How does a small protein hold on to a surface that mixes oily side chains with charges of both signs? That is the problem posed by this site on a DUF4488 domain-containing protein from Bacteroidota, where covering a hydrophobic patch can also mean stripping water from a charged neighbor.

The target sequence is: MTNRLLITLALAAFPVLLFAQDHELLGTWESLDPDEPVHMILDEEGFITFKVNGQLMGGKGYNVDGNLVRMTYKTHVKQSKLKITITIKDLMRKEVLKRDTGTIVFKDPNNIEMCFKKPSENEMDRHTNDCRNFLKIM

The starting design, a 93-residue minibinder, is: VELSPDARRRLRRLLMGDVEEVLFGPNPEVRLERDDDGRPYYALYARRANGSLRLVFFRRATDDELTADGFVAAVERAFDAVSAENDAEWRRQ

Backbone model:
Amino acid sequence: MTNRLLITLALAAFPVLLFAQDHELLGTWESLDPDEPVHMILDEEGFITFKVNGQLMGGKGYNVDGNLVRMTYKTHVKQSKLKITITIKDLMRKEVLKRDTGTIVFKDPNNIEMCFKKPSENEMDRHTNDCRNFLKIM
Amino acid sequence: VELSPDARRRLRRLLMGDVEEVLFGPNPEVRLERDDDGRPYYALYARRANGSLRLVFFRRATDDELTADGFVAAVERAFDAVSAENDAEWRRQ
Repeated sequence: MTNRLLITLALAAFPVLLFAQDHELLGTWESLDPDEPVHMILDEEGFITFKVNGQLMGGKGYNVDGNLVRMTYKTHVKQSKLKITITIKDLMRKEVLKRDTGTIVFKDPNNIEMCFKKPSENEMDRHTNDCRNFLKIM
Repeated sequence: VELSPDARRRLRRLLMGDVEEVLFGPNPEVRLERDDDGRPYYALYARRANGSLRLVFFRRATDDELTADGFVAAVERAFDAVSAENDAEWRRQ
């Protein structure tokens, strides 16, 4: 009977797909701003680091105006959309400064559009989306 | 437009909590400008490391003279609204 073989193959495929989706984001991404290229680095420990003009910002620890902050990320799927939540924490005060939740759309395995909410200029609307394209380079 | 030291500190803290604005060194500048129709508005810019300005938020001034401090309060309310939405989404996960 071939039914057990088909069920076994389906169950084995699901974990591989889930890991591949997580691994698809790991690495270094580049968004070409005409004025300032941005590198975004996502690692296996859940830290997100940005590099602009040779300076690293975010990650496990970053100094901003005398505050030591950490930037972490988590991904999840909601309503068939890939979401990313970035948490900015002040390590010295042990307090979360902000959580930003954005969306990720893969145009292909090495090309994503990442969008975050920003305040709307129109008080009738709560927010607008600010989007950047990233190309995987590592 | 000159900001009080308190207003500048408050705006800088808001920009520090925005992922994109952290990238570019969140140095707030508030300007009173006119649009193509000559109508005045306050604009919040973040000055980038390369010296350019990124428009973050604006609000039209009215004949009732929206002040720089009133504009700062409007910015804070708008950012707080987005933060509240993000926190609510996080709690639903």

All structures and outcomes here are computed, and none has been confirmed by experiment. Each variant alters the binder and is compared with the incumbent, the best design so far.

Is R12D/A49S a predicted upgrade, given that Arg12 in the binder's first helix forms a salt bridge with the target's Asp65, while loop residue Ala49 only grazes the target's Glu36 and Asn53? No, it is a downgrade, and the model cannot place it reliably. Swapping attraction for repulsion beside Asp65 is the likelier cause, though neither change is tested alone.

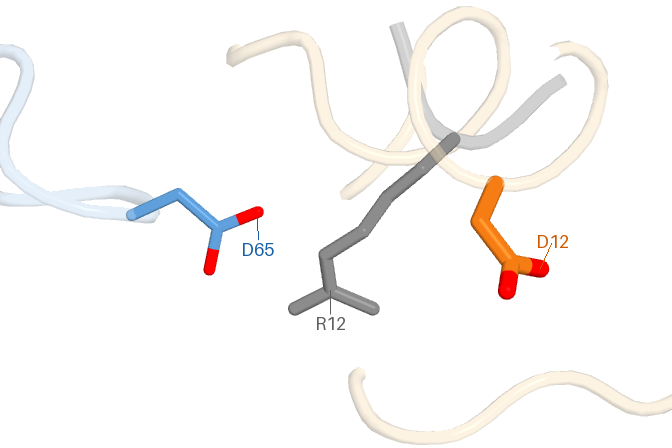
R12D beside the target's Asp65, overlaid on the incumbent's pose, with old side chains gray, new ones orange and target residues blue. In every panel, a dashed line is a polar contact in that particular model; a bond that most other predictions lack is treated as absent in the text.

Would ordering R12W/N50R/R59M give a better predicted binder? Besides Arg12, it replaces loop residue Asn50, which brushes the target's Asp35 and Glu36, and strand residue Arg59, which pairs with the target's Glu123. No, the prediction is far worse, with no dependable pose. Giving up two salt bridges for uncharged side chains probably costs more than Arg50 can recover.

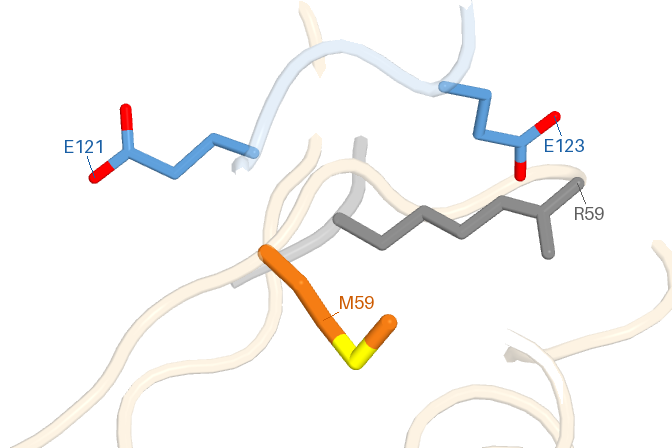
R59M near the target's Glu121 and Glu123, overlaid on the incumbent's pose.

Should E85D/E89M be avoided? In the binder's third helix, Glu85 rests against the target's Lys117, and Glu89 forms salt bridges with its Lys83 and Lys117. Yes, predicted binding drops sharply and the docking becomes uncertain. Methionine cannot pair with the lysines, and the shorter aspartate may not reach far enough to compensate.

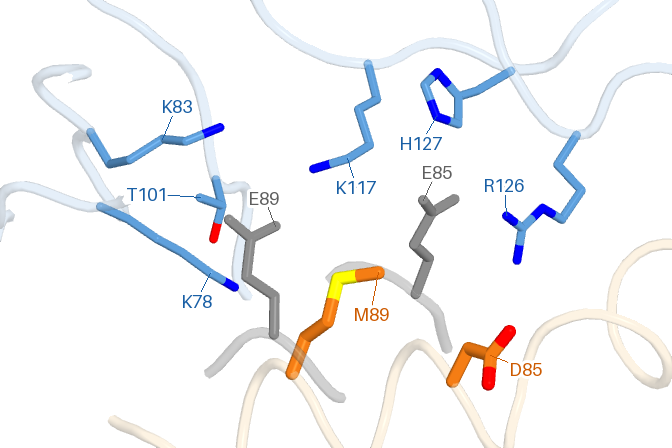
E85D/E89M around the target's Lys83, Thr101 and Lys117, overlaid on the incumbent's pose.

Would N86D/W90A strengthen the modelled grip? On that same helix, Asn86 hydrogen-bonds to the target's Arg99 backbone and Lys117 while touching its Asp100, and Trp90 lies against its Lys74, Thr85 and Arg99. No, the grip is predicted to weaken greatly, leaving no clear arrangement. Aspartate lacks the amide's hydrogen-bond donor and brings negative charge near Asp100, while alanine removes a broad ring. Either could be responsible.

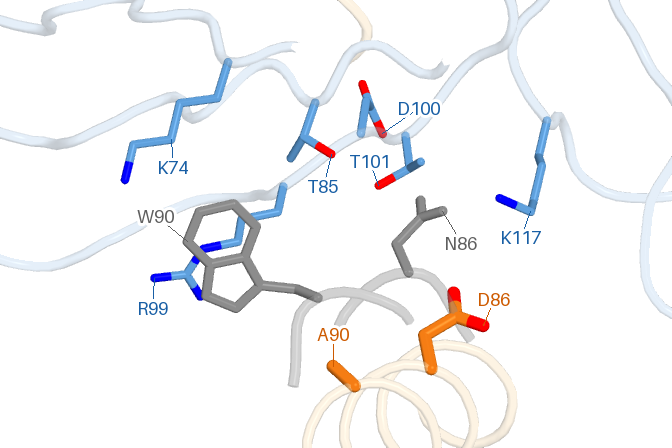
N86D/W90A near the target's Thr85, Arg99, Asp100 and Lys117, overlaid on the incumbent's pose.

Could F79M/E85K boost predicted affinity, when the third helix's Phe79 sits against the target's Pro119 and Glu85 against its Lys117? No, it likely reduces binding a great deal, and no trustworthy complex emerges. Aromatic faces suit proline rings, so methionine may be a poor substitute, and a lysine facing Lys117 invites repulsion.

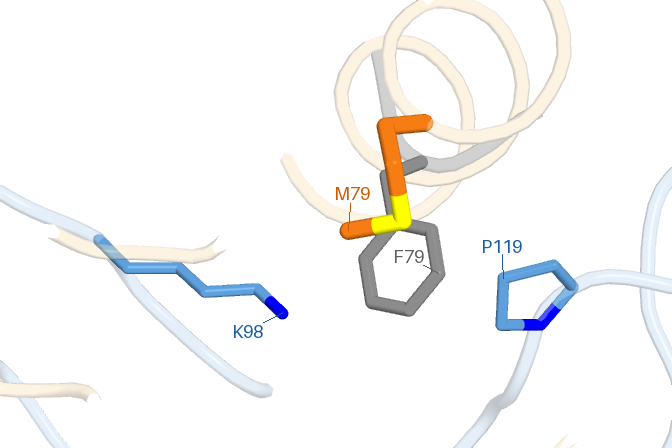
F79M with the target's Lys98 and Pro119, overlaid on the incumbent's pose.

Is R12Y/A49H/R92Y an upgrade in the model? It replaces the binder's Arg12, partner of the target's Asp65, along with the peripheral Ala49 and the third helix's Arg92, which sits near the target's like-charged Lys78. No, it is a large predicted downgrade with an unresolved pose. Any relief near Lys78 seems outweighed, and all three variants lacking Arg12 have lost ground, though each carries other changes.

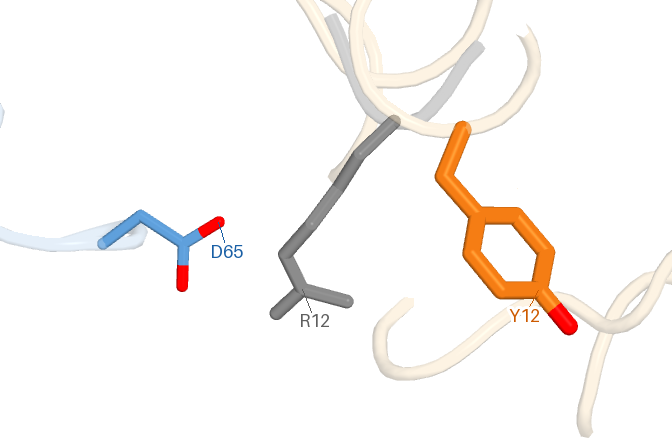
R12Y beside the target's Asp65, overlaid on the incumbent's pose.

Would ordering L23W/E85L yield a better predicted binder, given that Leu23 in the second helix nestles against the target's Phe50 and Val52, and Glu85 meets its Lys117? No, a much worse one is expected, and its placement is unreliable. Tryptophan may be too bulky here, or leucine may be a poor neighbor for the lysine's charge.

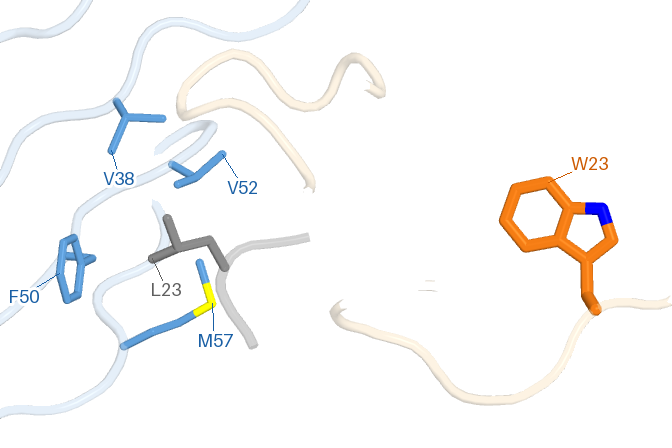
L23W among the target's Val38, Phe50, Val52 and Met57, overlaid on the incumbent's pose.

Should F57H/Q93N be avoided? Phe57, on the binder's third strand, leans on the target's Pro119, and the terminal Gln93 hydrogen-bonds to its His76. Yes, computed binding falls steeply, without a credible pose. Histidine offers the proline a smaller, more polar ring, and asparagine may fall short of His76.

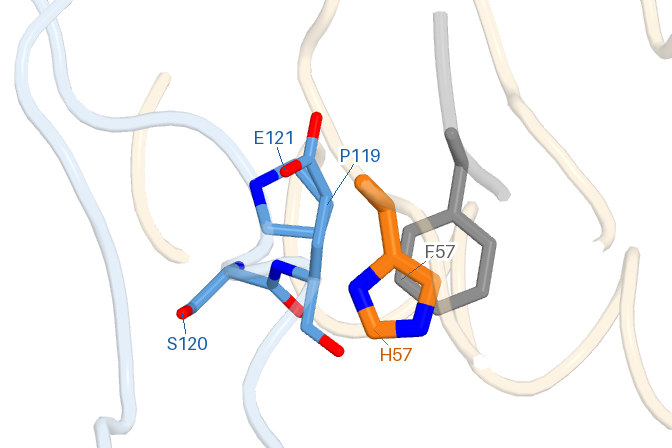
F57H beside the target's Pro119, Ser120 and Glu121, overlaid on the incumbent's pose.

Would M16Q/N50T/F57T tighten the modelled grip? The binder's loop residue Met16 touches the target's Val64, Asn50 skims its Asp35 and Glu36, and Phe57 covers its Pro119. No, the predicted grip is far weaker, and the model finds no firm placement. Two hydrophobic contacts are handed to polar side chains at once, which plausibly accounts for the loss.

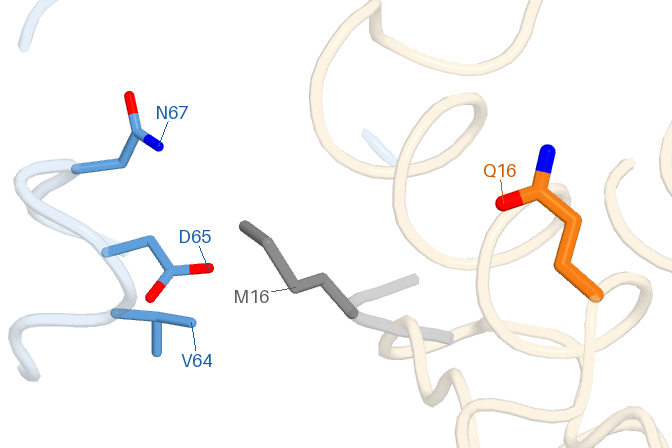
M16Q near the target's Val64, Asp65 and Asn67, overlaid on the incumbent's pose.

Could E20L/R47E/Q93R raise predicted affinity? Glu20 in the binder's second helix pairs with the target's Arg132 but also lies near its Asp130. Arg47 on the second strand has no consistent contact, and Gln93 bonds to the target's His76. Yes, it likely boosts binding, and this variant becomes the incumbent, carrying all three changes forward.

Leu20 now lies against the target's Phe116, Asp130, Cys131 and Arg132, with a backbone hydrogen bond to Arg132. Arg93 rests on the target's Lys78, and Glu47 still makes no lasting contact. Elsewhere, the binder's Leu14 gains a backbone hydrogen bond to the target's Lys98, while Glu89 loses its bridge to Lys83. This partly oily patch seems to prefer a hydrophobic side chain to an acid beside Asp130, although no variant isolates that change.

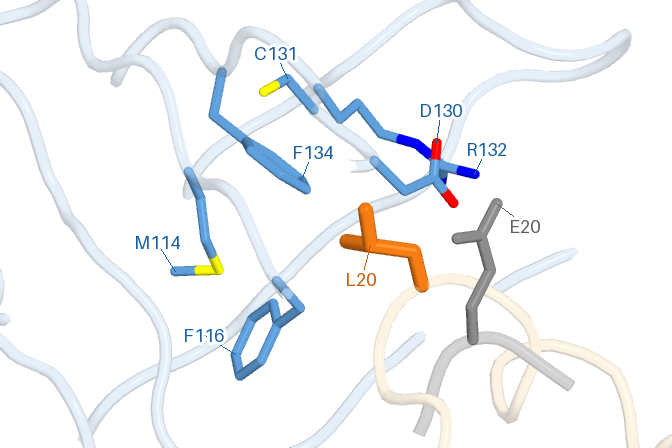
E20L among the target's Phe116, Asp130, Cys131 and Arg132.

Is R48E/N50K a predicted upgrade over the new incumbent, in which Arg48 on the second strand pairs with the target's Asp35 and Asn50 lies at the fringe of the same acidic loop? No, it is a steep downgrade, with no well-defined complex. Glutamate probably repels the loop, and a lysine nearby does not appear to make up for it.

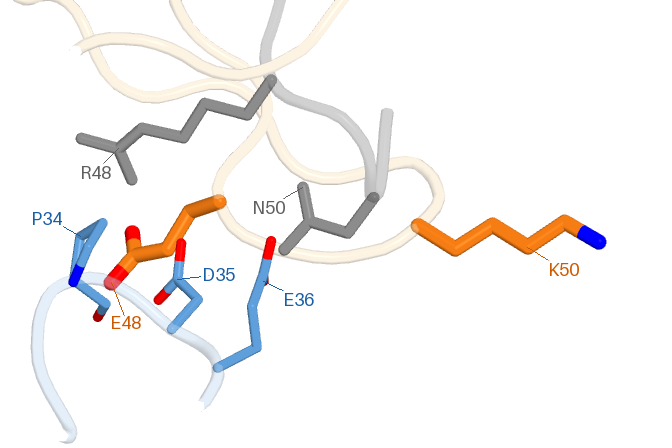
R48E/N50K beside the target's Pro34, Asp35 and Glu36, overlaid on the incumbent's pose.

Would ordering L20A/V22T/A74K give a better predicted binder? Leu20 covers the target's patch around Phe116, while the helical residues Val22 and Ala74 make only glancing contact with its Met57 and Met124, respectively. No, the prediction is much worse and the pose doubtful. Alanine likely leaves the patch underfilled, though the two more polar replacements may contribute.

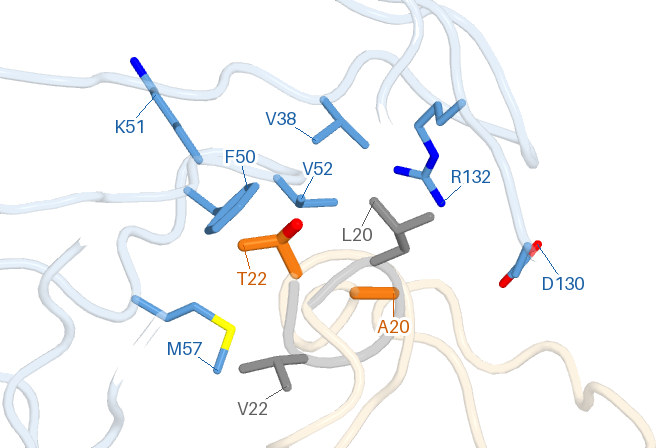
L20A/V22T near the target's Phe50, Met57, Asp130 and Arg132, overlaid on the incumbent's pose.

Should D18S/F58A/V82A be avoided? The binder's loop residue Asp18 now pairs with the target's Lys118, close to its Asp130. Strand residue Phe58 lies along the target's Glu121 and Asn122, bonding backbone to backbone with Glu121, and Val82 in the third helix meets its Lys117 and Pro119. Yes, predicted binding plunges, and the docking cannot be trusted. Losing a charge pair and two hydrophobic side chains together probably leaves too little contact.

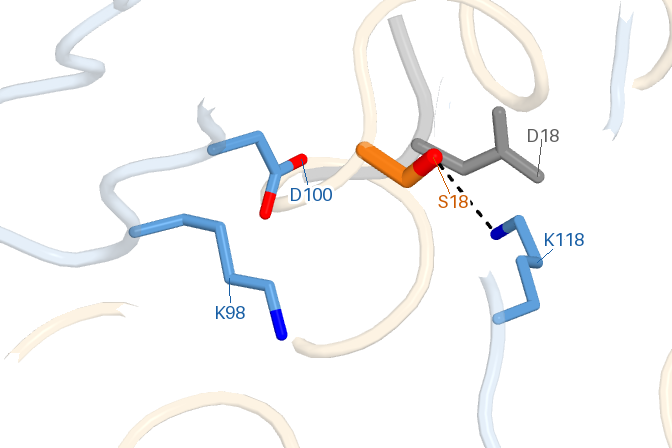
D18S with the target's Lys98, Asp100 and Lys118.

Would R48Y/E85K strengthen the modelled grip, given that the binder's Arg48 pairs with the target's Asp35 and Glu85 now only brushes its Lys117 and His127? No, the grip is predicted to weaken severely, with no settled pose. Tyrosine cannot keep the salt bridge, and Lys85 again brings positive charge toward Lys117, so both changes are suspects.

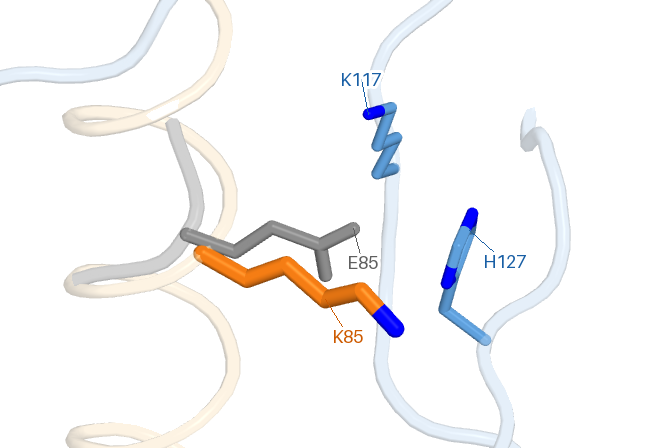
E85K near the target's Lys117 and His127, overlaid on the incumbent's pose.

Could L20M/L23F boost predicted affinity? In the binder's second helix, Leu20 occupies the target's patch around Phe116, and Leu23 sits against its Val38 and Phe50. Yes, it likely boosts binding greatly, and both changes pass into the new incumbent.

The pose shifts. Phe23 takes over Leu20's contacts with the target's Phe116, Asp130, Cys131 and Arg132, including the backbone hydrogen bond, while Met20 merely skims its Lys98 and Lys117. The binder's Gly17 gains a backbone hydrogen bond to the target's Tyr62, and Asp18 leaves Lys118 for the target's Ile88 and Lys98. Val19 loses touch with the target's Phe50. A phenyl ring may fill the patch better than leucine, but the gain belongs to both changes and the rearrangement together.

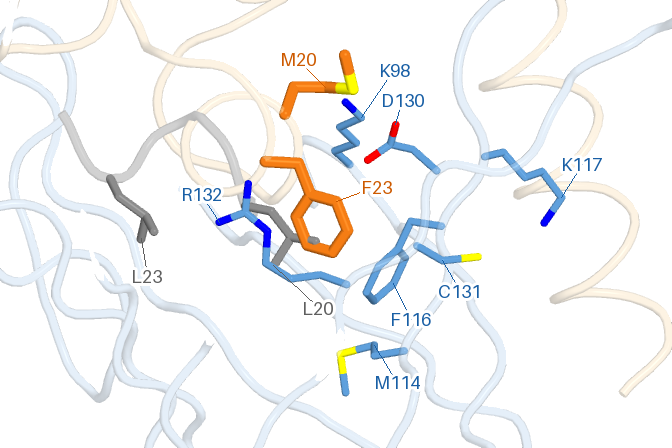
L20M/L23F around the target's Lys98, Phe116, Asp130 and Arg132, with the previous binder overlaid on the new pose.

Is D18K/N86A a predicted upgrade? The binder's Asp18 forms a salt bridge with the target's Lys98 but lies near its Asp100, and Asn86 hydrogen-bonds to its Lys117 and the backbone of its Arg99 and Thr101. No, it is a major downgrade, and the model cannot settle on a pose. Lysine might suit Asp100 but would face Lys98, and alanine gives up the amide's hydrogen bonds.

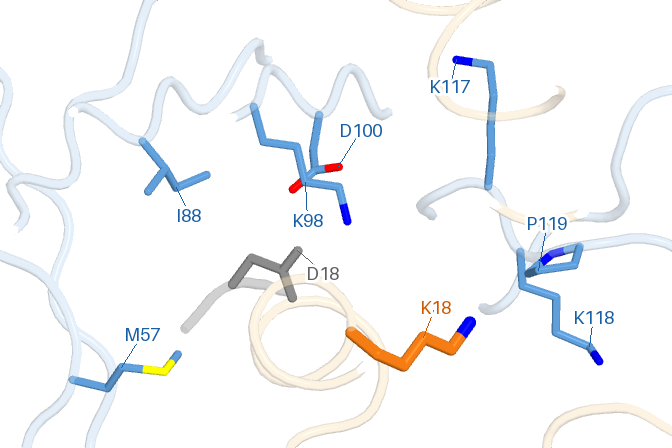
D18K near the target's Ile88, Lys98 and Asp100, overlaid on the incumbent's pose.

Would ordering F23V/F79L/E89D give a better predicted binder, when Phe23 fills the target's Phe116 patch, Phe79 covers its Pro119, and Glu89 again bridges its Lys83 and Lys117? No, a far worse one is predicted, with no convincing placement. All three side chains shrink, so lost packing and lost reach are both plausible causes.

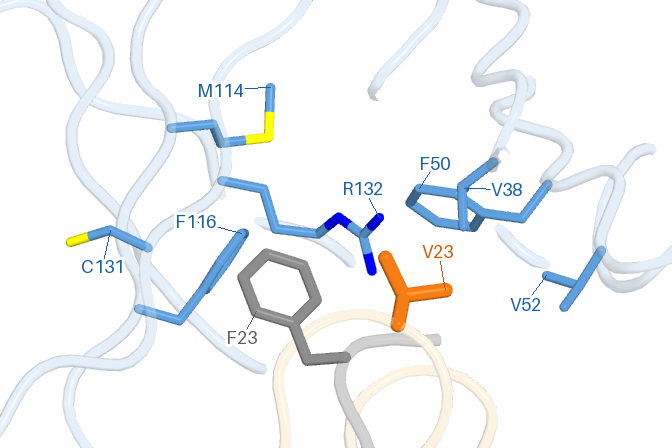
F23V among the target's Val38, Phe50, Phe116 and Arg132.

The best design overall is the L20M/L23F variant, which differs from the start by E20M/L23F/R47E/Q93R. Its predicted binding is far better than the starting design's, and its interface is modelled with confidence.

Its sequence is: VELSPDARRRLRRLLMGDVMEVFFGPNPEVRLERDDDGRPYYALYAERANGSLRLVFFRRATDDELTADGFVAAVERAFDAVSAENDAEWRRR

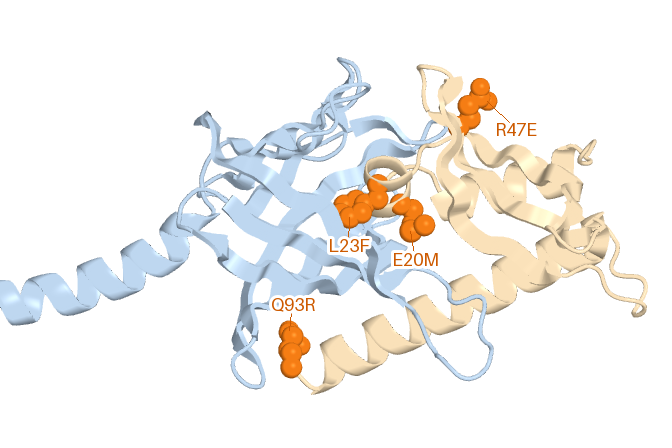
The final complex, with the target pale blue, the binder pale orange and the side chains that differ from the start shown as orange spheres.

What, then, does this target want from a binder? The predictions favor a hydrophobic second helix, with Phe23 on the target's patch between Phe116 and Arg132, Val19 against its Phe116, and Val22 against its Val38 and Phe50. Position 20 does well as methionine alongside Phe23. They also favor Phe57, Phe79 and Val82 around the target's Pro119, Trp90 against its Thr85 and Arg99, and the Asn86 amide bonding to its backbone.

Around those contacts, the favored charges complement the target. The binder's Arg12, Arg48 and Arg59 face the target's Asp65, Asp33/Glu36 and Glu123, respectively, while Asp18, Glu85 and Glu89 meet its Lys98, Arg126 and Lys83/Lys117. The predictions argue against reversing or removing these charges, trimming the hydrophobic contacts, or placing tryptophan or valine at position 23. Because every variant combines changes, these preferences are inferences about each position.